Side-chain substitutions in a nanobody designed against a nuclear transport factor 2 family protein

The starting design is a 116-residue nanobody (VHH) modelled against a nuclear transport factor 2 family protein from Bacillaceae. All structures and effects described here are computational predictions, untested by experiment.

Target sequence: MKVSNVSNLVRQYFTAYETKNKKTLDVLLSENFQFNSPVDDHINKKAYLQRCWPSSKHIQAYDIQNLLADGNEAVIRYECWLKSGTSYRNMEYFKIVGDKIEEIDVYFGYDLRKEFFSSAEGGNDG

Starting nanobody: EVQLQASGGGLVQAGGSLRLSCAASRSDISIYTMGWYRQAPGKQRELVASIFPSGDTNYPDSVKGRFAISRDNAENTVYLQMNSLKPEDTAVYYCNTLTSIGLQFWGQGTQVTVSS

This is the structural model for those sequences.
Amino acid sequence: MKVSNVSNLVRQYFTAYETKNKKTLDVLLSENFQFNSPVDDHINKKAYLQRCWPSSKHIQAYDIQNLLADGNEAVIRYECWLKSGTSYRNMEYFKIVGDKIEEIDVYFGYDLRKEFFSSAEGGNDG
Amino acid sequence: EVQLQASGGGLVQAGGSLRLSCAASRSDISIYTMGWYRQAPGKQRELVASIFPSGDTNYPDSVKGRFAISRDNAENTVYLQMNSLKPEDTAVYYCNTLTSIGLQFWGQGTQVTVSS
């Protein structure tokens, strides 16, 4: 699998979230898909679509800072901007099998002190 | 979106109990991880309880066995039962929603004060 194809699949995944296109997301994910995050580990495609996809309604845009691909794997570093005007940062690992996303591992990178104090103090949420 | 309203704080003597409530609106919380955090003056905010969509719970050692988180999906509400309270439990308590992809929504805090 070429590196450019892997990068394109990863970008399409985030575009599906930005455009709220669940059908495109469903096509991108393999039937053997596994999702892992600090709060939801080893969930399958059905559970992922039920539990993770609804969050898309809060998302305004992704600011992709790095997308690095090697073979059938990729890692992405991004800032996600919410419709509320706040943001968070994540890193995610992607594994591609065929032309489908087989696995995503999410690593949270938000700064609790920054978000907490800006909400409590009436400051900037970004 | 998700709006969270925490309540149930107050003044209690050491050894006593309190039950905190966190009512959610504008989203069904049954699909989210819900958590209770606390922050004492001059300290960092710390997790004291979490409950996952599966129903599994997690507690730090400092409150394990004394605090219990529960969820009522029909009422769209999360609770924190706090027993055997100690002066060191004095803090502002916050609830939040944490989605599997990393979005967080926070409620306003409720003050818990445990007198010796």
């Amino acid at each position: 699998m070429k590196v450019s194809n892997v990068s394109n699949l990863v970008r399409q995944y985030f575009t599906a979230y930005e455009t709220k296109n669940k059908k495109t997301l469903d096509v991108l994910l393999s039937e053997n898909f596994q999702f892992n995050s600090p709060v939801d580990d080893h969930i399958n495609k059905k559970a992922y679509l039920q539990r993770c996809w609804p969050s898309s309604k809060h998302i305004q845009a992704y600011d992709i800072q790095n997308l690095l691909a090697d073979g059938n794997e990729a890692v992405i570093r991004y800032e996600c901007w919410l419709k509320s005007g706040t943001s968070y940062r994540n890193m995610e690992y992607f594994k591609i099998v065929g032309d489908k996303i087989e696995e995503i591992d999410v690593y949270f990178g938000y700064d609790l002190r920054k978000e907490f104090f800006s909400s409590a103090e009436g400051g900037n949420d970004g | 979106e998700v709006q969270l309203q925490a309540s149930g704080g107050g003044l209690v003597q050491a050894g006593g109990s309190l039950r905190l409530s966190c009512a959610a609106s504008r989203s069904d919380i049954s699909i989210y991880t819900m958590g209770w955090y606390r922050q004492a003056p001059g300290k960092q905010r710390e997790l004291v309880a979490s409950i996952f969509p599966s129903g599994d719970t997690n507690y730090p050692d400092s409150v394990k066995g004394r605090f219990a988180i529960s969820r009522d999906n029909a009422e769209n509400t999360v609770y924190l039962q706090m027993n055997s309270l100690k002066p060191e439990d004095t803090a502002v308590y916050y609830c939040n929603t944490l989605t599997s992809i990393g979005l967080q929504f926070w409620g306003q805090g409720t003050q818990v004060t445990v007198s010796s």

Residues are numbered sequentially along each chain, without an antibody numbering scheme. The nanobody sits on the target mainly through CDR3. Its L98 lies against target V39 and F108, while S100 hydrogen-bonds to target D40 and, through the backbone, to S37. Binder I101 nestles among target F35, C52 and S55 and makes a backbone hydrogen bond to N90. Binder L103 meets target H58, I59, L82 and Y88, with Q104 against target Y110 and F105 against H58.

Outside CDR3, binder I31 rests on target R51 and P54, binder T33 and F52 flank target V39, and framework residues Q44 and R45 reach target R113 and F116. Each mutant is made from, and compared with, the best design so far, called the working design.

1. Y32M, in CDR1, leaves predicted affinity about the same. The tyrosine only grazes target R51, P54, S55 and H58, and methionine makes no lasting contact, so the ring seems to contribute little. The starting design remains the working design.

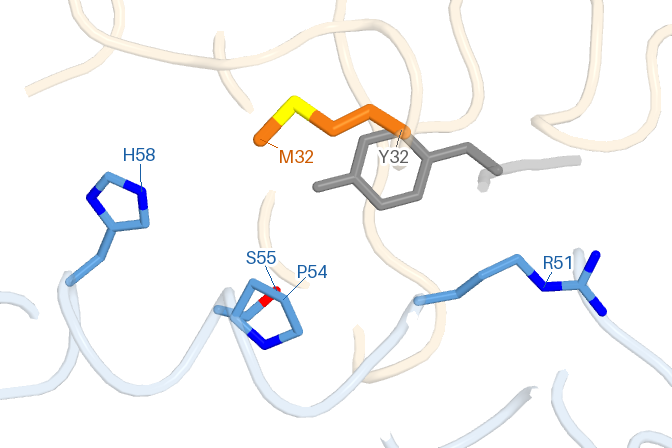
Binder Y32M beside target R51, P54, S55 and H58, with the old side chain in gray, the new one in orange and target residues in blue. Throughout, dashed lines are the polar contacts of just the one model drawn; the discussion ignores those that don't recur across predictions.

2. With S100E and L103N together in CDR3, predicted affinity falls. The mutant cannot be placed reliably, so only the original contacts guide interpretation. Glutamate would bring a negative charge beside target D40, which the serine hydrogen-bonds, and asparagine would put a polar amide where leucine meets target I59, L82 and Y88. Either could be responsible, and neither is kept.

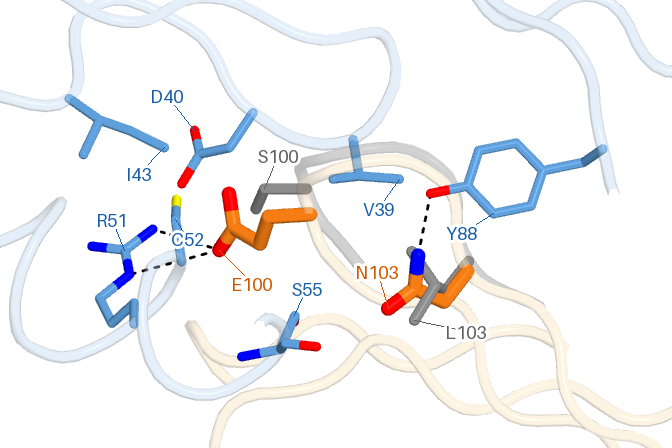
Binder S100E and L103N, with target V39, D40, R51, C52, S55 and Y88.

3. G102L, also in CDR3, makes predicted affinity fall sharply. The glycine lightly brushes target Y88, N90 and F108, and the leucine mutant has no dependable binding geometry. There may be no room for a side chain here, or the loop may need a backbone conformation that glycine adopts most easily. Glycine stays.

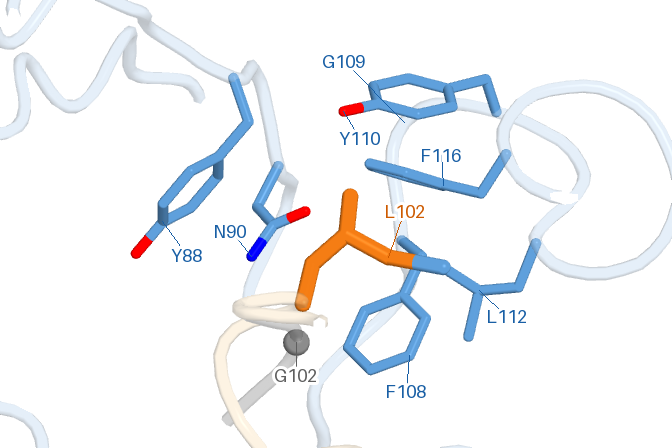
Binder G102L near target Y88, N90, F108 and Y110.

4. Combining I101Y with Q104V produces a large fall in predicted affinity. The model no longer settles on a position for the nanobody. Tyrosine may be too bulky for the space isoleucine fills among target F35, C52 and S55, while valine shortens the side chain lying against target Y110. The two effects cannot be separated, and both substitutions are dropped.

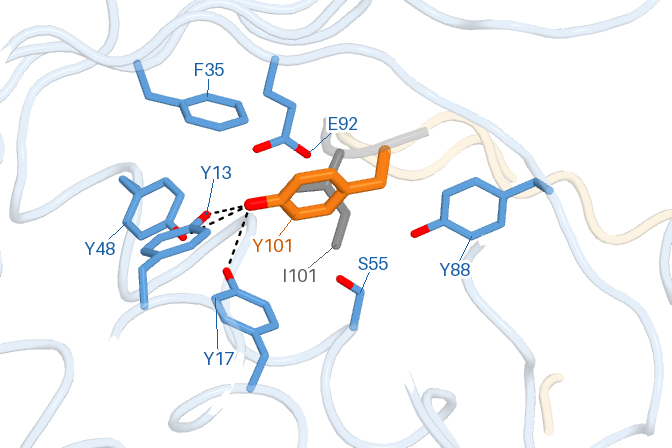
Binder I101Y among target Y13, Y17, F35, Y48, S55 and Y88.

5. Predicted affinity rises with Y32T. Like methionine, threonine gives up the tyrosine's faint contacts with target R51, P54, S55 and H58 and forms no steady replacement, so the contacts do not explain the gain. A small, β-branched residue may suit the shape of CDR1 better. This mutant becomes the working design.

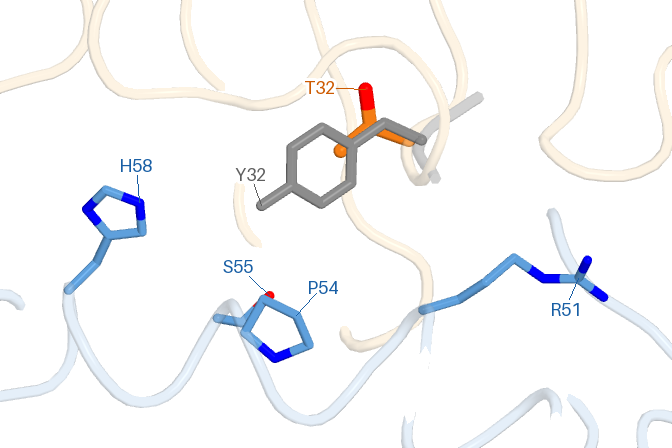
Binder Y32T with target R51, P54, S55 and H58.

6. Q104I has no appreciable effect on predicted affinity. In the working design the glutamine leans on target L112, whereas isoleucine leans on Y110. One nonpolar contact appears to be traded for another of similar worth, and glutamine is retained.

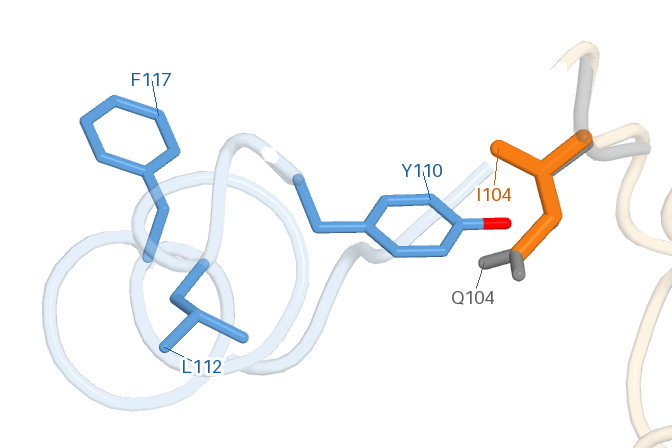
Binder Q104I near target Y110, L112 and F117.

7. When S100N is introduced, predicted affinity falls. Asparagine preserves the hydrogen bonds to target S37 and D40 and additionally touches V39 and C52. Elsewhere, binder R45 gains a contact with target F116, and binder P53 loses one with R51. The larger amide may crowd a site that serine fits neatly, so extra contacts need not mean a better fit. Serine stays.

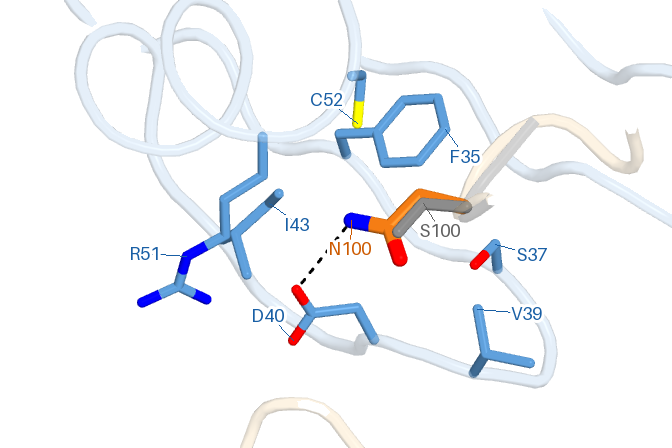
Binder S100N with target F35, S37, V39, D40 and C52.

8. The pair I101L and F105I sends predicted affinity steeply down. In the working design, I101 sits among target Y17, F35, C52 and S55, and F105 covers target H58 and L82; the mutant yields no trustworthy arrangement. Leucine keeps the size of residue 101 but moves its branch point, while isoleucine at 105 removes a broad aromatic face. This mutant alone cannot show which matters, and it is set aside.

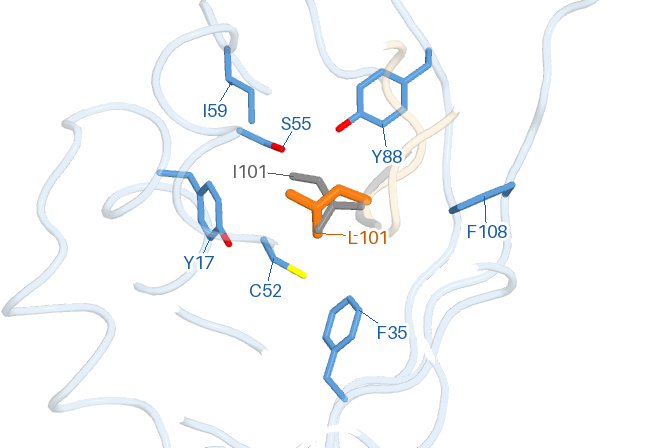
Binder I101L among target Y17, F35, C52, S55 and F108.

9. P53Q in CDR2, together with G102I, causes a large fall in predicted affinity. Proline had rested against target R51 and glycine close to Y88, N90 and F108, but the new contacts are too uncertain to read. The result resembles that of G102L, which points to bulk at 102 without clearing P53Q. Neither is carried forward.

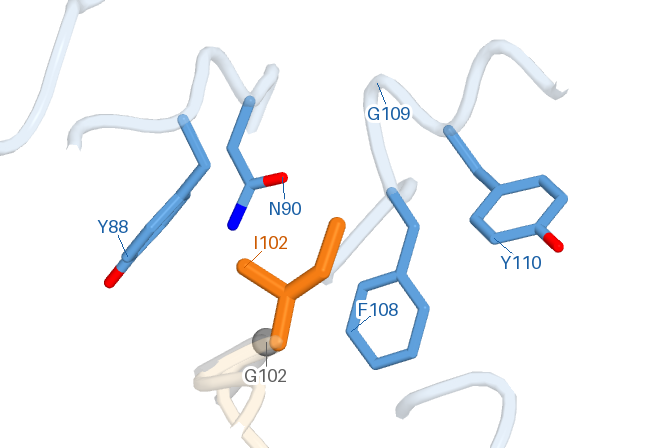
Binder G102I near target Y88, N90, F108 and Y110.

10. For L98Q with I101W, predicted affinity falls heavily. The nanobody's placement is again unresolved. Glutamine would bring a polar group to the hydrophobic surface of target V39 and F108, and tryptophan, like tyrosine, may overfill the pocket lined by target Y17, F35 and C52. Both are plausible causes, and the working design is unchanged.

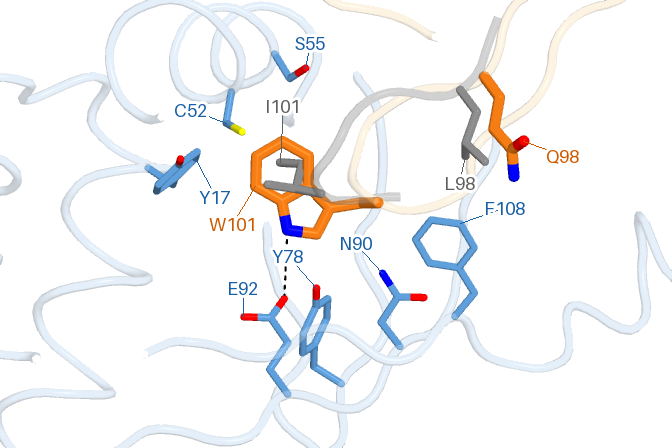
Binder I101W and L98Q, with target Y17, C52, S55, N90 and F108.

11. T99S paired with I101L makes predicted affinity rise. Threonine's hydrogen bond to target S55 gives way to glancing serine contacts with V39, S55 and F108. Leucine keeps the contacts with target Y17, F35 and C52 and the backbone bond to N90, but no longer reaches S55; binder P53 also leaves target R51. These losses do not account for the gain, and neither substitution can be credited alone. Leucine can evidently be accommodated at 101, which casts suspicion on F105I in mutant 8, although the fit may depend on S99. Both substitutions join Y32T in the working design.

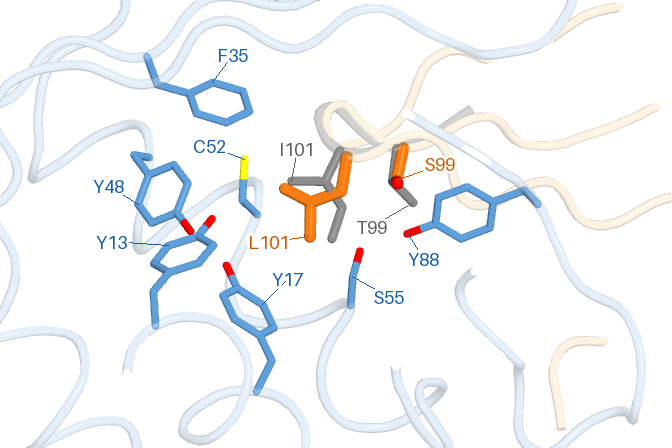
Binder I101L and T99S, with target Y17, F35, Y48, C52 and S55.

12. With S27A in CDR1, predicted affinity is essentially unchanged. Neither serine nor alanine makes steady contact with the target, as fits a position outside the interface. Binder P53 regains its contact with target R51, to no evident benefit, and the substitution is not adopted.

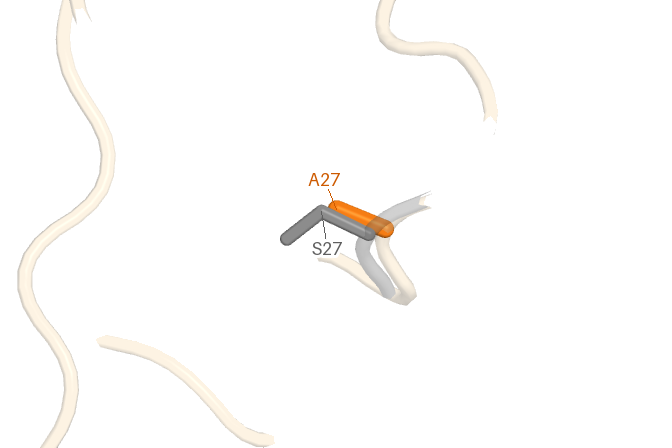
Binder S27A, with no target residue close enough to be drawn.

13. L101G brings a steep fall in predicted affinity. The backbone hydrogen bond to target N90 survives, but the contacts with Y17, F35 and C52 vanish, and binder F105 loses touch with target L82. This single substitution shows that the backbone bond is not enough, and suggests that the pocket must be filled by a hydrophobic side chain. Leucine stays.

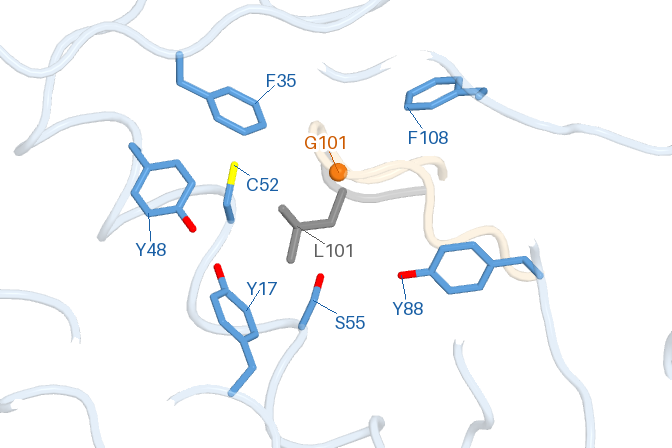
Binder L101G among target Y17, F35, Y48, C52 and S55.

14. On adding P53I and S54E in CDR2, predicted affinity rises. Neither original residue holds a steady contact in the working design. Isoleucine now lies against target R51, and glutamate forms a salt bridge with it. Arginine offers both an aliphatic stem and a positive tip, so a hydrophobic and an acidic neighbour plausibly complement it, though their separate shares are unknown. Both enter the working design.

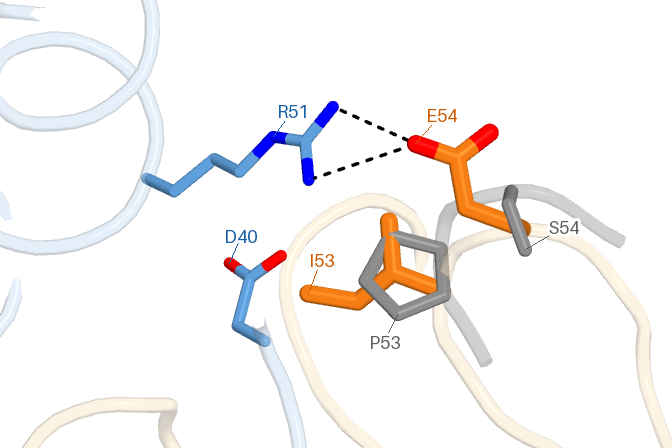
Binder P53I and S54E, with target D40 and R51.

15. T33Y in CDR1, combined with G102S, makes predicted affinity fall sharply. Tyrosine presses on target V39, which threonine only skims. Serine touches target Y88 and F108 and hydrogen-bonds to N90, but glycine's backbone bond to Y110 is gone. The whole nanobody shifts: its D28 reaches target K57 and H58 and its S30 reaches R51, while its I31 leaves R51 and P54 and its L101 loses the backbone bond to N90. Even a small side chain at 102 may displace the loop, although the bulkier residue at 33 could also drive the shift. Neither is kept.

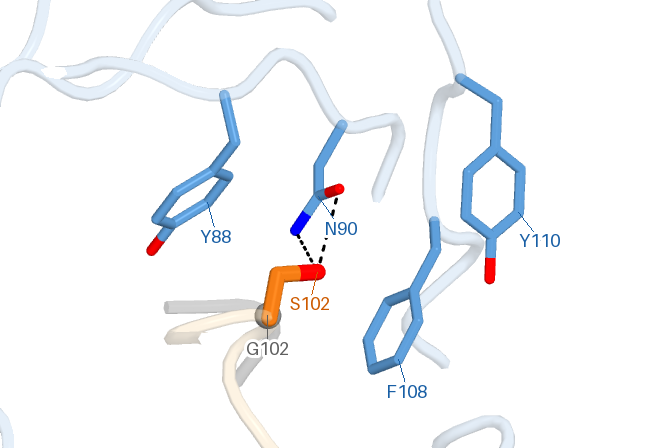
Binder G102S with target Y88, N90, F108 and Y110.

The best design is therefore mutant 14, which carries Y32T, P53I, S54E, T99S and I101L. Its predicted affinity is far above that of the starting design, and its interface is modelled with confidence.

Final nanobody: EVQLQASGGGLVQAGGSLRLSCAASRSDISITTMGWYRQAPGKQRELVASIFIEGDTNYPDSVKGRFAISRDNAENTVYLQMNSLKPEDTAVYYCNTLSSLGLQFWGQGTQVTVSS

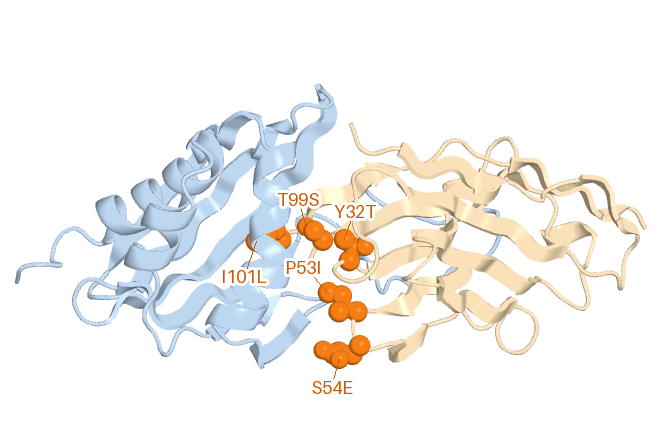
The final complex, with the target in pale blue, the binder in pale orange and the side chains that differ from the start as orange spheres.

The predictions favor a binder whose CDR3 carries the interface, with a medium-sized aliphatic residue at 101 filling the pocket of target Y17, F35 and C52. Serine is preferred at 100, bonding to target S37 and D40, and glycine at 102, where the backbone bonds to target Y110. Around this core, binder L98 covers target V39, F108, Y110 and L112, L103 meets target S55, L82 and Y88, and F105 covers target H58 and L82. Hydrophobic residues seem appropriate at these flanking positions, although each was changed only in a pair. Position 104 accepts glutamine or isoleucine.

Beyond CDR3, the predictions favor threonine at 32 and a hydrophobic and acidic pair at 53 and 54 to engage target R51. They argue against emptying the pocket at 101, enlarging residue 100 or giving residue 102 a side chain. Less certainly, they also disfavor large aromatics at 101, polar residues at 98 and 103, and loss of the ring at 105.